User: The target is a DUF433 domain-containing protein from a Poribacteria bacterium.

Target sequence: MKKSMNKVNKMPKRTYKRVNLGKYIVADPYICHGKPTFKGTRKMVHCLIEAFESGFSIDELVDEAELPRAAIVEAIELAAKAVKKYYSVPYPKPKPIEEVIKEEAASSGGVTAGDKG

Starting antibody Fv, numbered sequentially along each chain: VH: EVQLQESGPSLVKPSQTLSLTCSVTGDSVTSRFWSWIRKFPGNKLEYMGYITNSGSTYYHPSLKSRISITRDTSKNQYYLQLNSVTTEDTATYYCASSRGGVWGAGTTVTVSS VL: DIVLTQSPATLSVTPGDSVSLSCRASQSVRDFLHWYQQKSHESPRLLIKYVYTRLSGIPSRFSGSGSGTDFTLSINSVETEDFGMYFCQQRFKKPSTFGGGTKLEIK

This is the structural model for those sequences.
Amino acid sequence: MKKSMNKVNKMPKRTYKRVNLGKYIVADPYICHGKPTFKGTRKMVHCLIEAFESGFSIDELVDEAELPRAAIVEAIELAAKAVKKYYSVPYPKPKPIEEVIKEEAASSGGVTAGDKG
Amino acid sequence: EVQLQESGPSLVKPSQTLSLTCSVTGDSVTSRFWSWIRKFPGNKLEYMGYITNSGSTYYHPSLKSRISITRDTSKNQYYLQLNSVTTEDTATYYCASSRGGVWGAGTTVTVSS
Amino acid sequence: DIVLTQSPATLSVTPGDSVSLSCRASQSVRDFLHWYQQKSHESPRLLIKYVYTRLSGIPSRFSGSGSGTDFTLSINSVETEDFGMYFCQQRFKKPSTFGGGTKLEIK
């Protein structure tokens, strides 16, 4: 019989990991199907963010959710980061400043303070 | 233990101002948001508005031109004023915490000539 | 305004029956849906907040379910003290609104 192991058979890596998203916010696979929630609660972050579209202020959401103001601020920051990450589109790089200065000198008959004349 | 108690007139004439007081015990009137809610004949409830812990207010849009919610921190009370009442303002008026966890007993106000 | 429609308007049952009360929103209120009980000559009493969270002191025979637009309050094995009016409330969109109520009465 051939030796069956030099590698310990690892179970397939199917792990459900809790992800810490900040001081107050967590995505725990065993809470609310892994949607971000405020730590120690089942209150989903996206539900609180959606309430802003109804005209709630931060102070009104603090009252409604029974959470520290800093937790609501953290939720807004997380949403802003997500918007930037997932909805930015490709863009042409800005020209290096050296190229911009060079192009202005080549096209110029004008004199500007601080530029080569 | 937080307790709320409404007081004020039970009868108000049309076109007058309805003024109610909510006395708060067991908590500060500045420690949370406090609301006024009314129940019309026929069991319809209307969320009239609230005053925040900082003193800012929110009013139901249909009432905004004639409602005022204020407070007196030294008496630990908050107030409802509803101007230019009609018979359609006849209701039981409740003070409550904004999230509905604590309610007063309610006071029935009839608007009639 | 978000309209909450409660059905049935009246539910006649015998103590020991299990019942379900429906609340349907005209648009999504996410999980900002709350249930109140109001007995004759009493003020409303908050039973369940955020769809399924019972308040302290509320018997476990009360439970809530649903999300978005369709919500249910369930009472397993109704007791005589449970008869009265039941209202749902949304606090997702201003102005906050209540349903028209379901009257739970003895058969």
């Amino acid at each position: 019989m051939k030796k069956s192991m030099n590698k310990v058979n690892k179970m397939p890596k199917r792990t459900y990991k809790r992800v810490n998203l900040g001081k107050y916010i967590v995505a725990d696979p065993y809470i609310c199907h892994g949607k971000p929630t405020f730590k120690g609660t089942r209150k989903m972050v996206h539900c609180l963010i959606e309430a802003f579209e109804s005209g709630f202020s931060i102070d009104e959401l603090v009252d409604e959710a029974e959470l520290p103001r800093a937790a609501i601020v953290e939720a807004i920051e997380l949403a802003a980061k997500a918007v930037k990450k997932y909805y930015s589109v490709p863009y042409p790089k800005p020209k290096p400043i050296e190229e911009v200065i060079k192009e202005e000198a080549a096209s110029s008959g004008g004199v500007t303070a601080g530029d080569k004349g | 233990e937080v307790q709320l108690q409404e007081s004020g007139p039970s009868l108000v004439k049309p076109s007058q101002t309805l003024s109610l007081t909510c006395s708060v015990t067991g908590d500060s009137v500045t420690s949370r948001f406090w609301s006024w809610i009314r129940k019309f004949p026929g069991n319809k409830l209307e969320y009239m508005g609230y005053i925040t812990n900082s003193g800012s207010t929110y009013y139901h849009p249909s009432l905004k031109s004639r409602i005022s919610i204020t407070r007196d921190t030294s008496k630990n009370q908050y107030y409802l004023q509803l101007n230019s009442v009609t018979t359609e303002d006849t209701a039981t008026y409740y003070c409550a915490s904004s999230r509905g966890g604590v309610w007063g007993a309610g006071t029935t106000v009839t608007v009639s000539s | 305004d978000i309209v909450l429609t409660q059905s049935p308007a009246t539910l006649s049952v015998t103590p020991g029956d299990s019942v379900s009360l429906s609340c349907r929103a005209s648009q999504s209120v996410r999980d900002f849906l709350h249930w109140y009980q109001q007995k004759s000559h009493e003020s409303p009493r908050l039973l369940i907040k955020y769809v399924y969270t019972r308040l302290s002191g509320i018997p476990s025979r009360f439970s809530g379910s649903g999300s978005g637009t369709d919500f249910t309050l369930s009472i397993n094995s109704v007791e005589t003290e449970d008869f009265g009016m039941y209202f749902c409330q949304q606090r997702f969109k201003k102005p906050s609104t209540f349903g028209g109520g379901t009257k739970l009465e003895i058969k």

Reply: All structures and binding changes here are computed predictions, not measurements.

User: The first trial makes light F32->Y and light Y52->R. What happens?

Reply: The pair is predicted to weaken binding, so the start remains the running best. In CDR-L1, F32 rests against the target's C47, L48 and E64. Tyrosine adds a hydrogen bond to the C47 backbone but loses L48, while arginine in CDR-L2 gives up a faint contact with target R42. Either edit could be responsible.

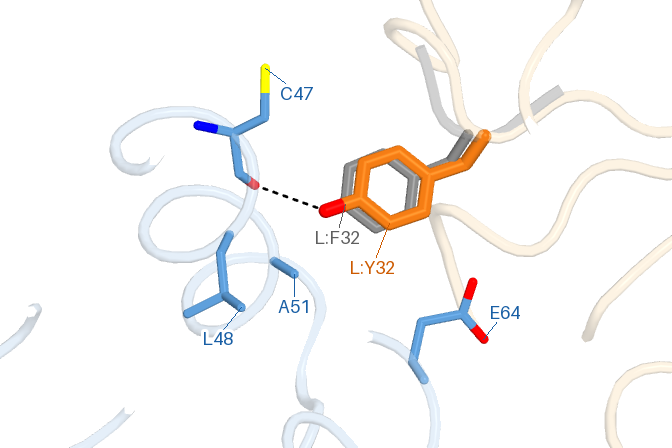
Light F32->Y near target C47, L48, A51 and E64, with the old side chain gray, the new one orange and target residues blue. The close-ups each come from a single predicted structure, whose polar contacts are dashed; a bond that most other predictions lack is treated as absent in the text.

User: What about heavy Y50->R with heavy R99->Y?

Reply: Predicted binding is essentially unchanged, and neither is kept. In CDR-H2, arginine replaces a hydrogen bond to target E60 with a salt bridge. In CDR-H3, tyrosine loses the salt bridges to target D63 and E66, merely touching E66. The gain and loss may offset each other.

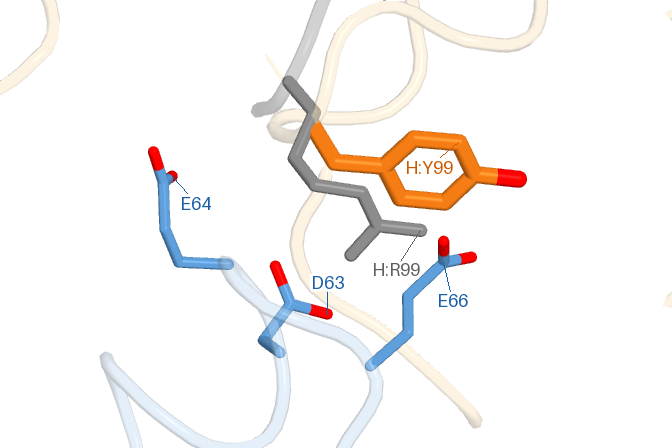
Heavy R99->Y with target D63, E64 and E66.

User: And light Y50->K?

Reply: This variant is predicted to bind worse and is dropped. The CDR-L2 tyrosine lies against target K43 and E64, hydrogen-bonding to E64's side chain and backbone. Lysine only grazes K43, a like charge.

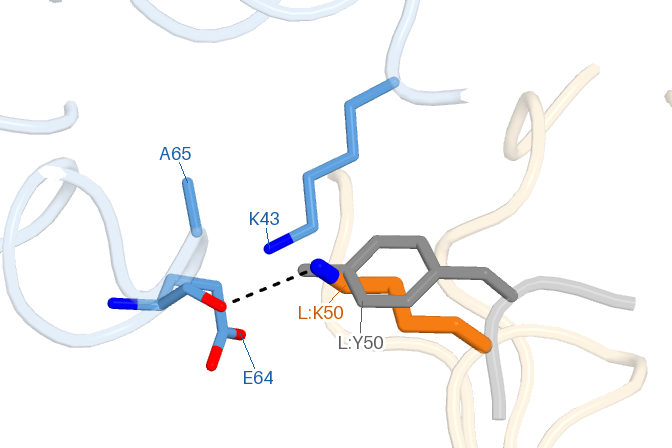
Light Y50->K with target K43, E64 and A65.

User: Next come heavy R32->E and light F92->I.

Reply: Together they are predicted to strengthen binding, and they become the running best. Heavy position 32, in CDR-H1, has no lasting target contact either way. In CDR-L3, isoleucine trades contacts with target E50 and S54 for one with A51, a small nonpolar residue that may suit it. Light D31 also gains a salt bridge to target R42, though heavy R99 loses its bridge to E66. Neither edit can be credited alone.

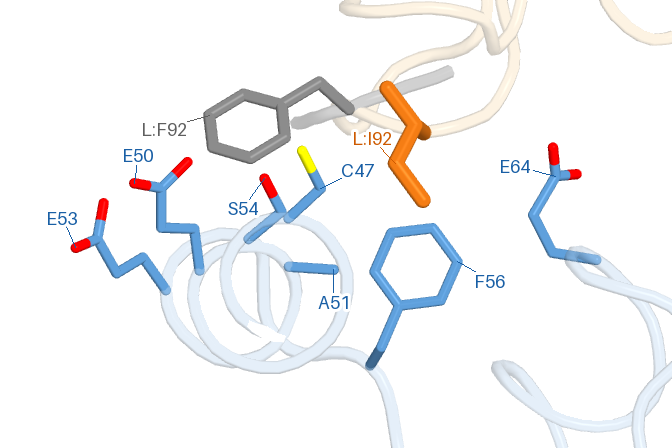
Light F92->I with target residues including E50, A51 and S54.

User: How do heavy F33->K and heavy R99->Y fare?

Reply: They are predicted to destabilize the complex severely, leaving no reliable pose. They remove the CDR-H1 ring lying across target D59, E60 and D63, along with R99's bonds to D63. Losing both holds on this helix may be too much, and the running best stands.

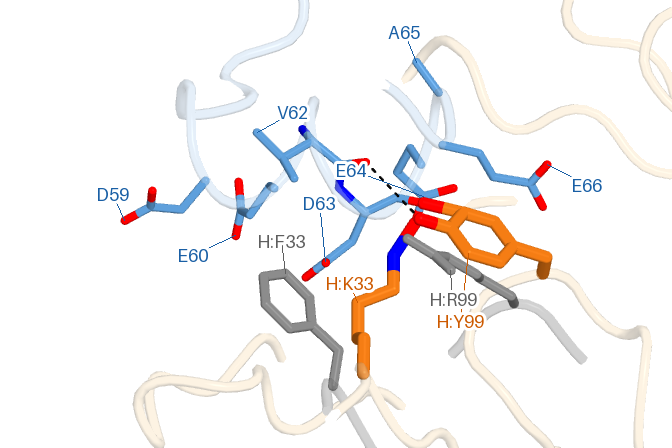
Heavy R99->Y and F33->K with target residues including D59, E60, D63 and E66.

User: What about heavy F33->W with light I92->D?

Reply: Predicted binding is far worse, with no trustworthy placement, so both are discarded. Tryptophan might crowd the target's D59, E60 and D63, or aspartate might fit poorly against nonpolar A51.

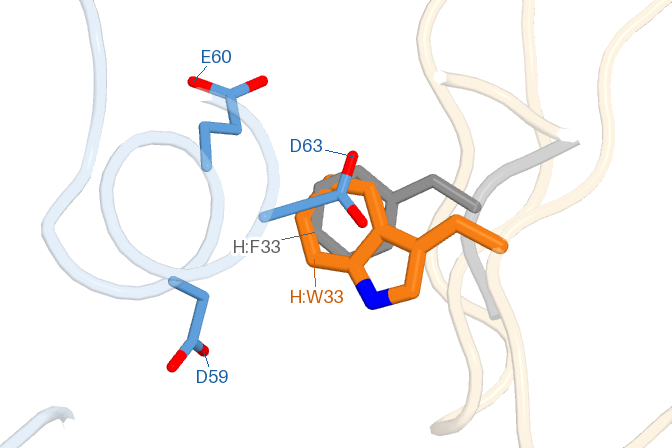
Heavy F33->W with target D59, E60 and D63.

User: And light R91->E alone?

Reply: It is predicted to weaken binding sharply and is rejected. This CDR-L3 arginine forms a salt bridge with target E64. The variant has no dependable pose, plausibly because attraction becomes repulsion.

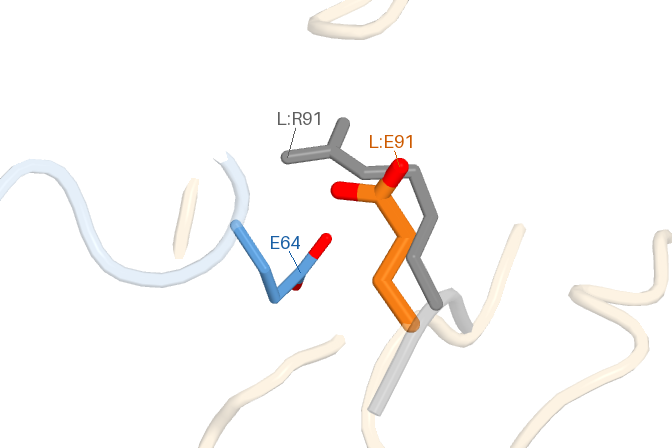
Light R91->E, laid onto the earlier design's pose, with target E64.

User: The next trial combines heavy G101->E and light K94->R.

Reply: The combination is predicted to stabilize the complex and becomes the running best. In CDR-L3, arginine keeps lysine's salt bridge to target E60 and its contacts with G55 and F56, while adding hydrogen bonds to S54. Heavy E101, in CDR-H3, brings a like charge near target E66, yet heavy R99 regains its bridge to E66 and light Y50 gains a hydrogen bond there. Light R94 looks the likelier contributor, but nothing isolates it.

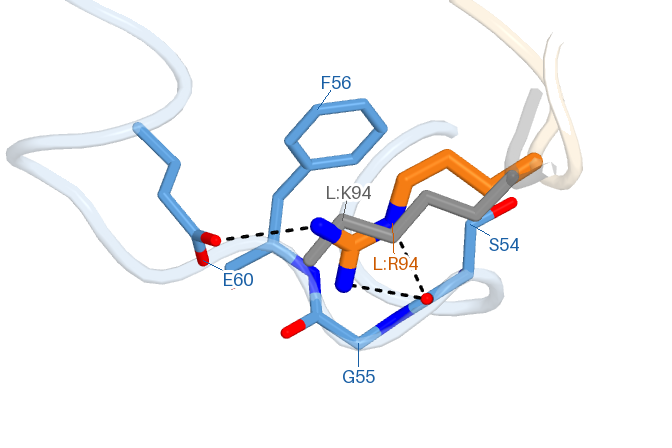
Light K94->R with target S54, G55, F56 and E60.

User: What do heavy F33->G and heavy T52->G do?

Reply: The design is predicted to bind much worse and cannot be placed with confidence, so neither stays. The edits strip away the ring covering target D59, E60 and D63 and a slight CDR-H2 contact with E60. Glycines may also loosen the loops.

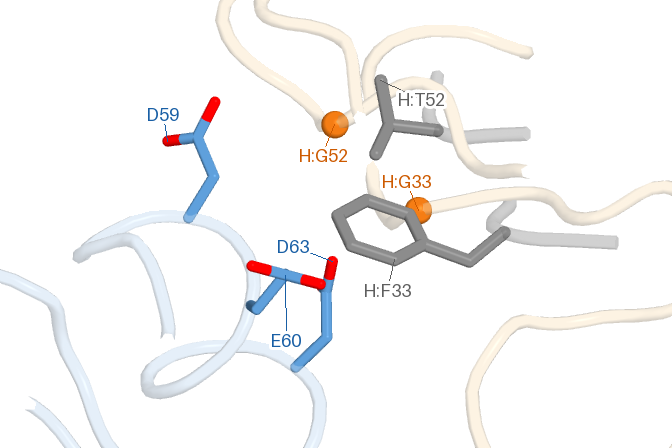
Heavy F33->G and T52->G with target D59, E60 and D63.

User: And light Y50->L?

Reply: Leucine is predicted to weaken binding, so tyrosine stays. Here tyrosine touches target K43, A65 and E66 and hydrogen-bonds to E66 and the E64 backbone, whereas leucine only brushes them. Taken with the lysine result, this suggests the site needs both a broad ring and a hydroxyl.

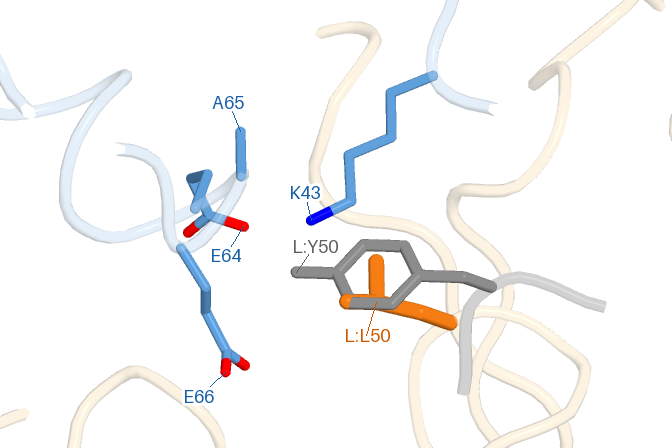
Light Y50->L with target K43, E64, A65 and E66.

User: What about light Y52->D with light R91->G?

Reply: A large destabilization is predicted, with no credible pose, and both are dropped. The tyrosine's contact with target R42 and the arginine's bridge to E64 are removed together, so their shares are unclear.

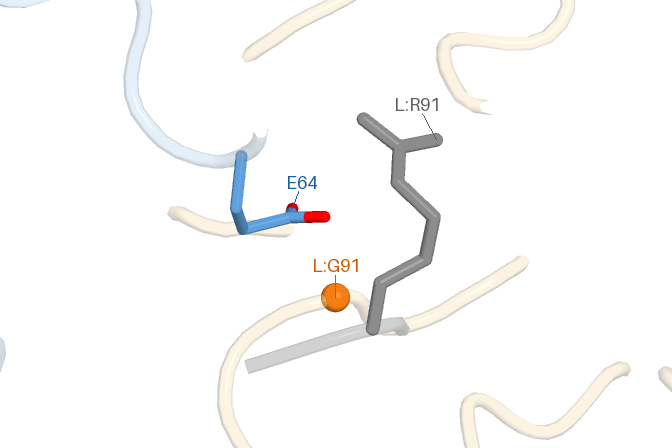
Light R91->G, laid onto the earlier design's pose, with target E64.

User: How does heavy R99->M fare?

Reply: It is predicted to bind far worse, without a reliable pose, and is discarded. Methionine is long and flexible but cannot replace arginine's salt bridges to target D63 and E66.

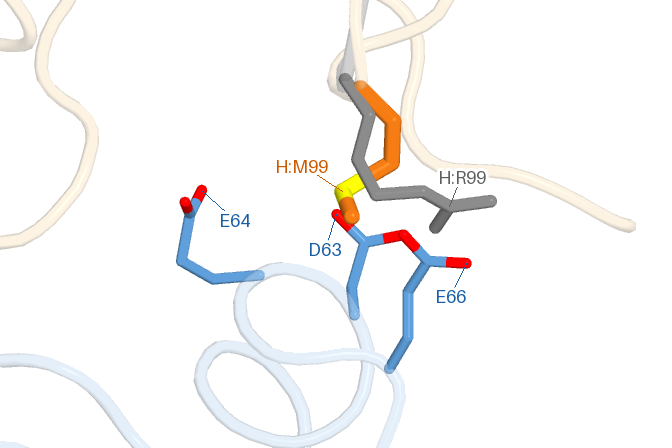
Heavy R99->M, laid onto the earlier design's pose, with target D63, E64 and E66.

User: And heavy R99->Q?

Reply: This too is predicted to weaken binding greatly, so arginine stays. Glutamine hydrogen-bonds to target D63 and touches E66, but the salt bridges vanish, as does light Y50's hydrogen bond to E66. Positive charge seems important here. Tyrosine was tolerated only in the earlier design with heavy Y50->R, which may have supplied that charge nearby.

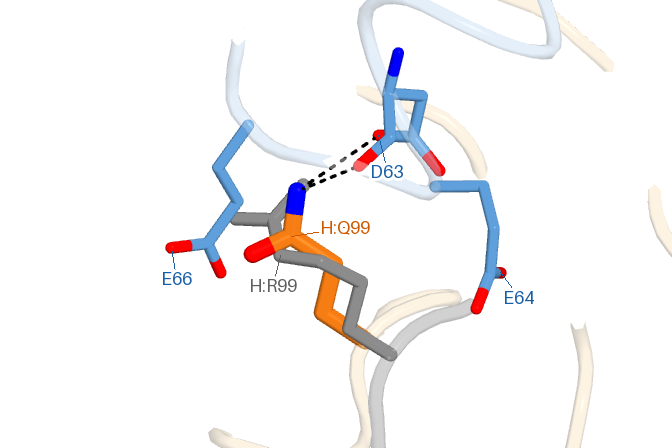
Heavy R99->Q with target D63, E64 and E66.

User: What does light R30->H do?

Reply: Histidine is predicted to strengthen binding and joins the running best. The CDR-L1 arginine touches target M44 and C47, hydrogen-bonds to H46 and forms a salt bridge with E50. Histidine keeps C47 and hydrogen-bonds to E50. These reduced contacts do not explain the gain.

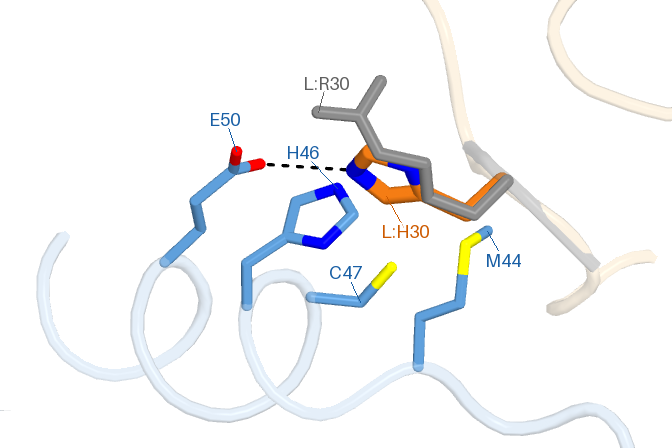
Light R30->H with target M44, H46, C47 and E50.

User: And light R91->N?

Reply: It is predicted to destabilize the complex and is not kept. Asparagine still touches target E64, but a hydrogen bond replaces the salt bridge. As with glutamate, the result suggests E64 prefers a positive partner.

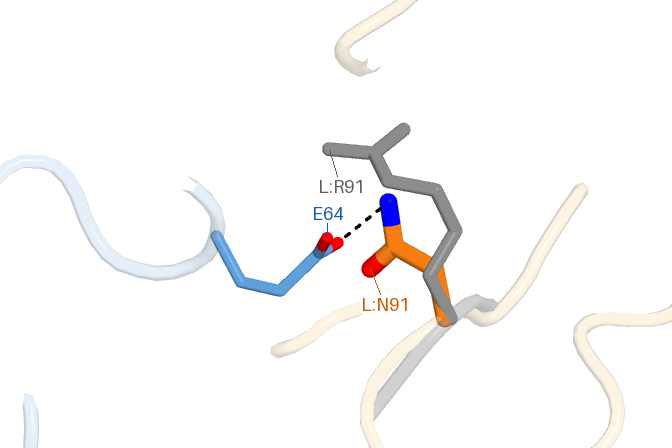
Light R91->N with target E64.

User: What about heavy F33->L?

Reply: Binding is predicted to stay about level, and phenylalanine is retained. Leucine keeps contact with target D63 but loses D59 and E60, so the ring itself appears dispensable.

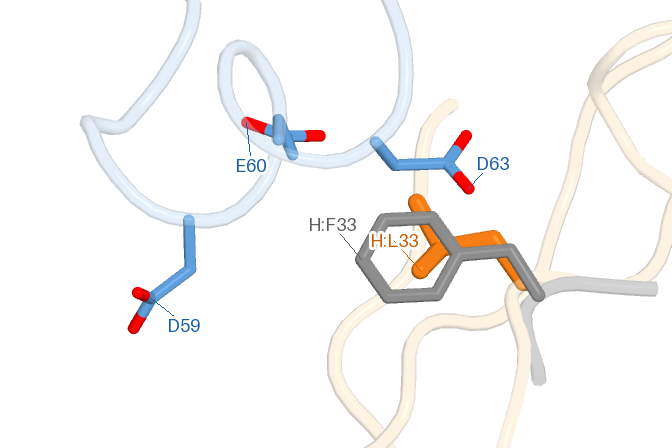
Heavy F33->L with target D59, E60 and D63.

User: Which design comes out best, and what does this target want?

Reply: The best carries heavy R32->E and G101->E with light R30->H, F92->I and K94->R. It is predicted to bind far better than the start, with a confidently modelled interface.

Final sequence: VH: EVQLQESGPSLVKPSQTLSLTCSVTGDSVTSEFWSWIRKFPGNKLEYMGYITNSGSTYYHPSLKSRISITRDTSKNQYYLQLNSVTTEDTATYYCASSRGEVWGAGTTVTVSS VL: DIVLTQSPATLSVTPGDSVSLSCRASQSVHDFLHWYQQKSHESPRLLIKYVYTRLSGIPSRFSGSGSGTDFTLSINSVETEDFGMYFCQQRIKRPSTFGGGTKLEIK

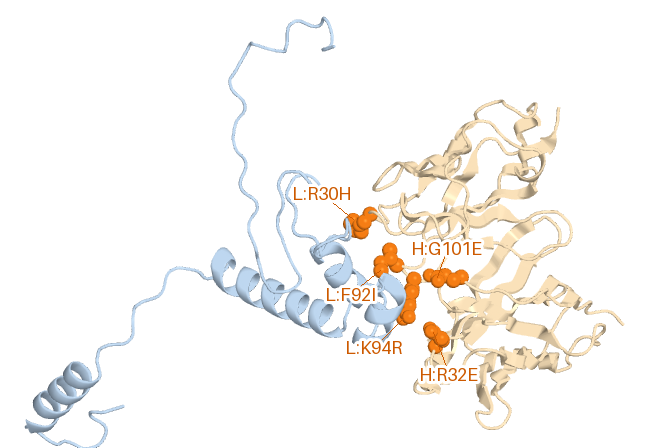
The whole final complex, with the target pale blue, the binder pale orange and side chains that differ from the start as orange spheres.

The predictions favor positive side chains facing the target's acidic stretch: arginine at light 91 for E64, at heavy 99 for D63 and E66, and at light 94 for E60, though that last gain comes from a paired edit. They favor tyrosine at light 50, between K43 and E66, and a medium-sized hydrophobic residue, phenylalanine or leucine, at heavy 33. Histidine is preferred at light 30 beside C47 and E50, and isoleucine at light 92 appears to suit A51.

They argue against removing or reversing the charge at light 91, neutralizing heavy 99 on its own, or putting lysine or leucine at light 50. Lysine, tryptophan and glycine at heavy 33 also look risky, although each is seen only alongside another edit.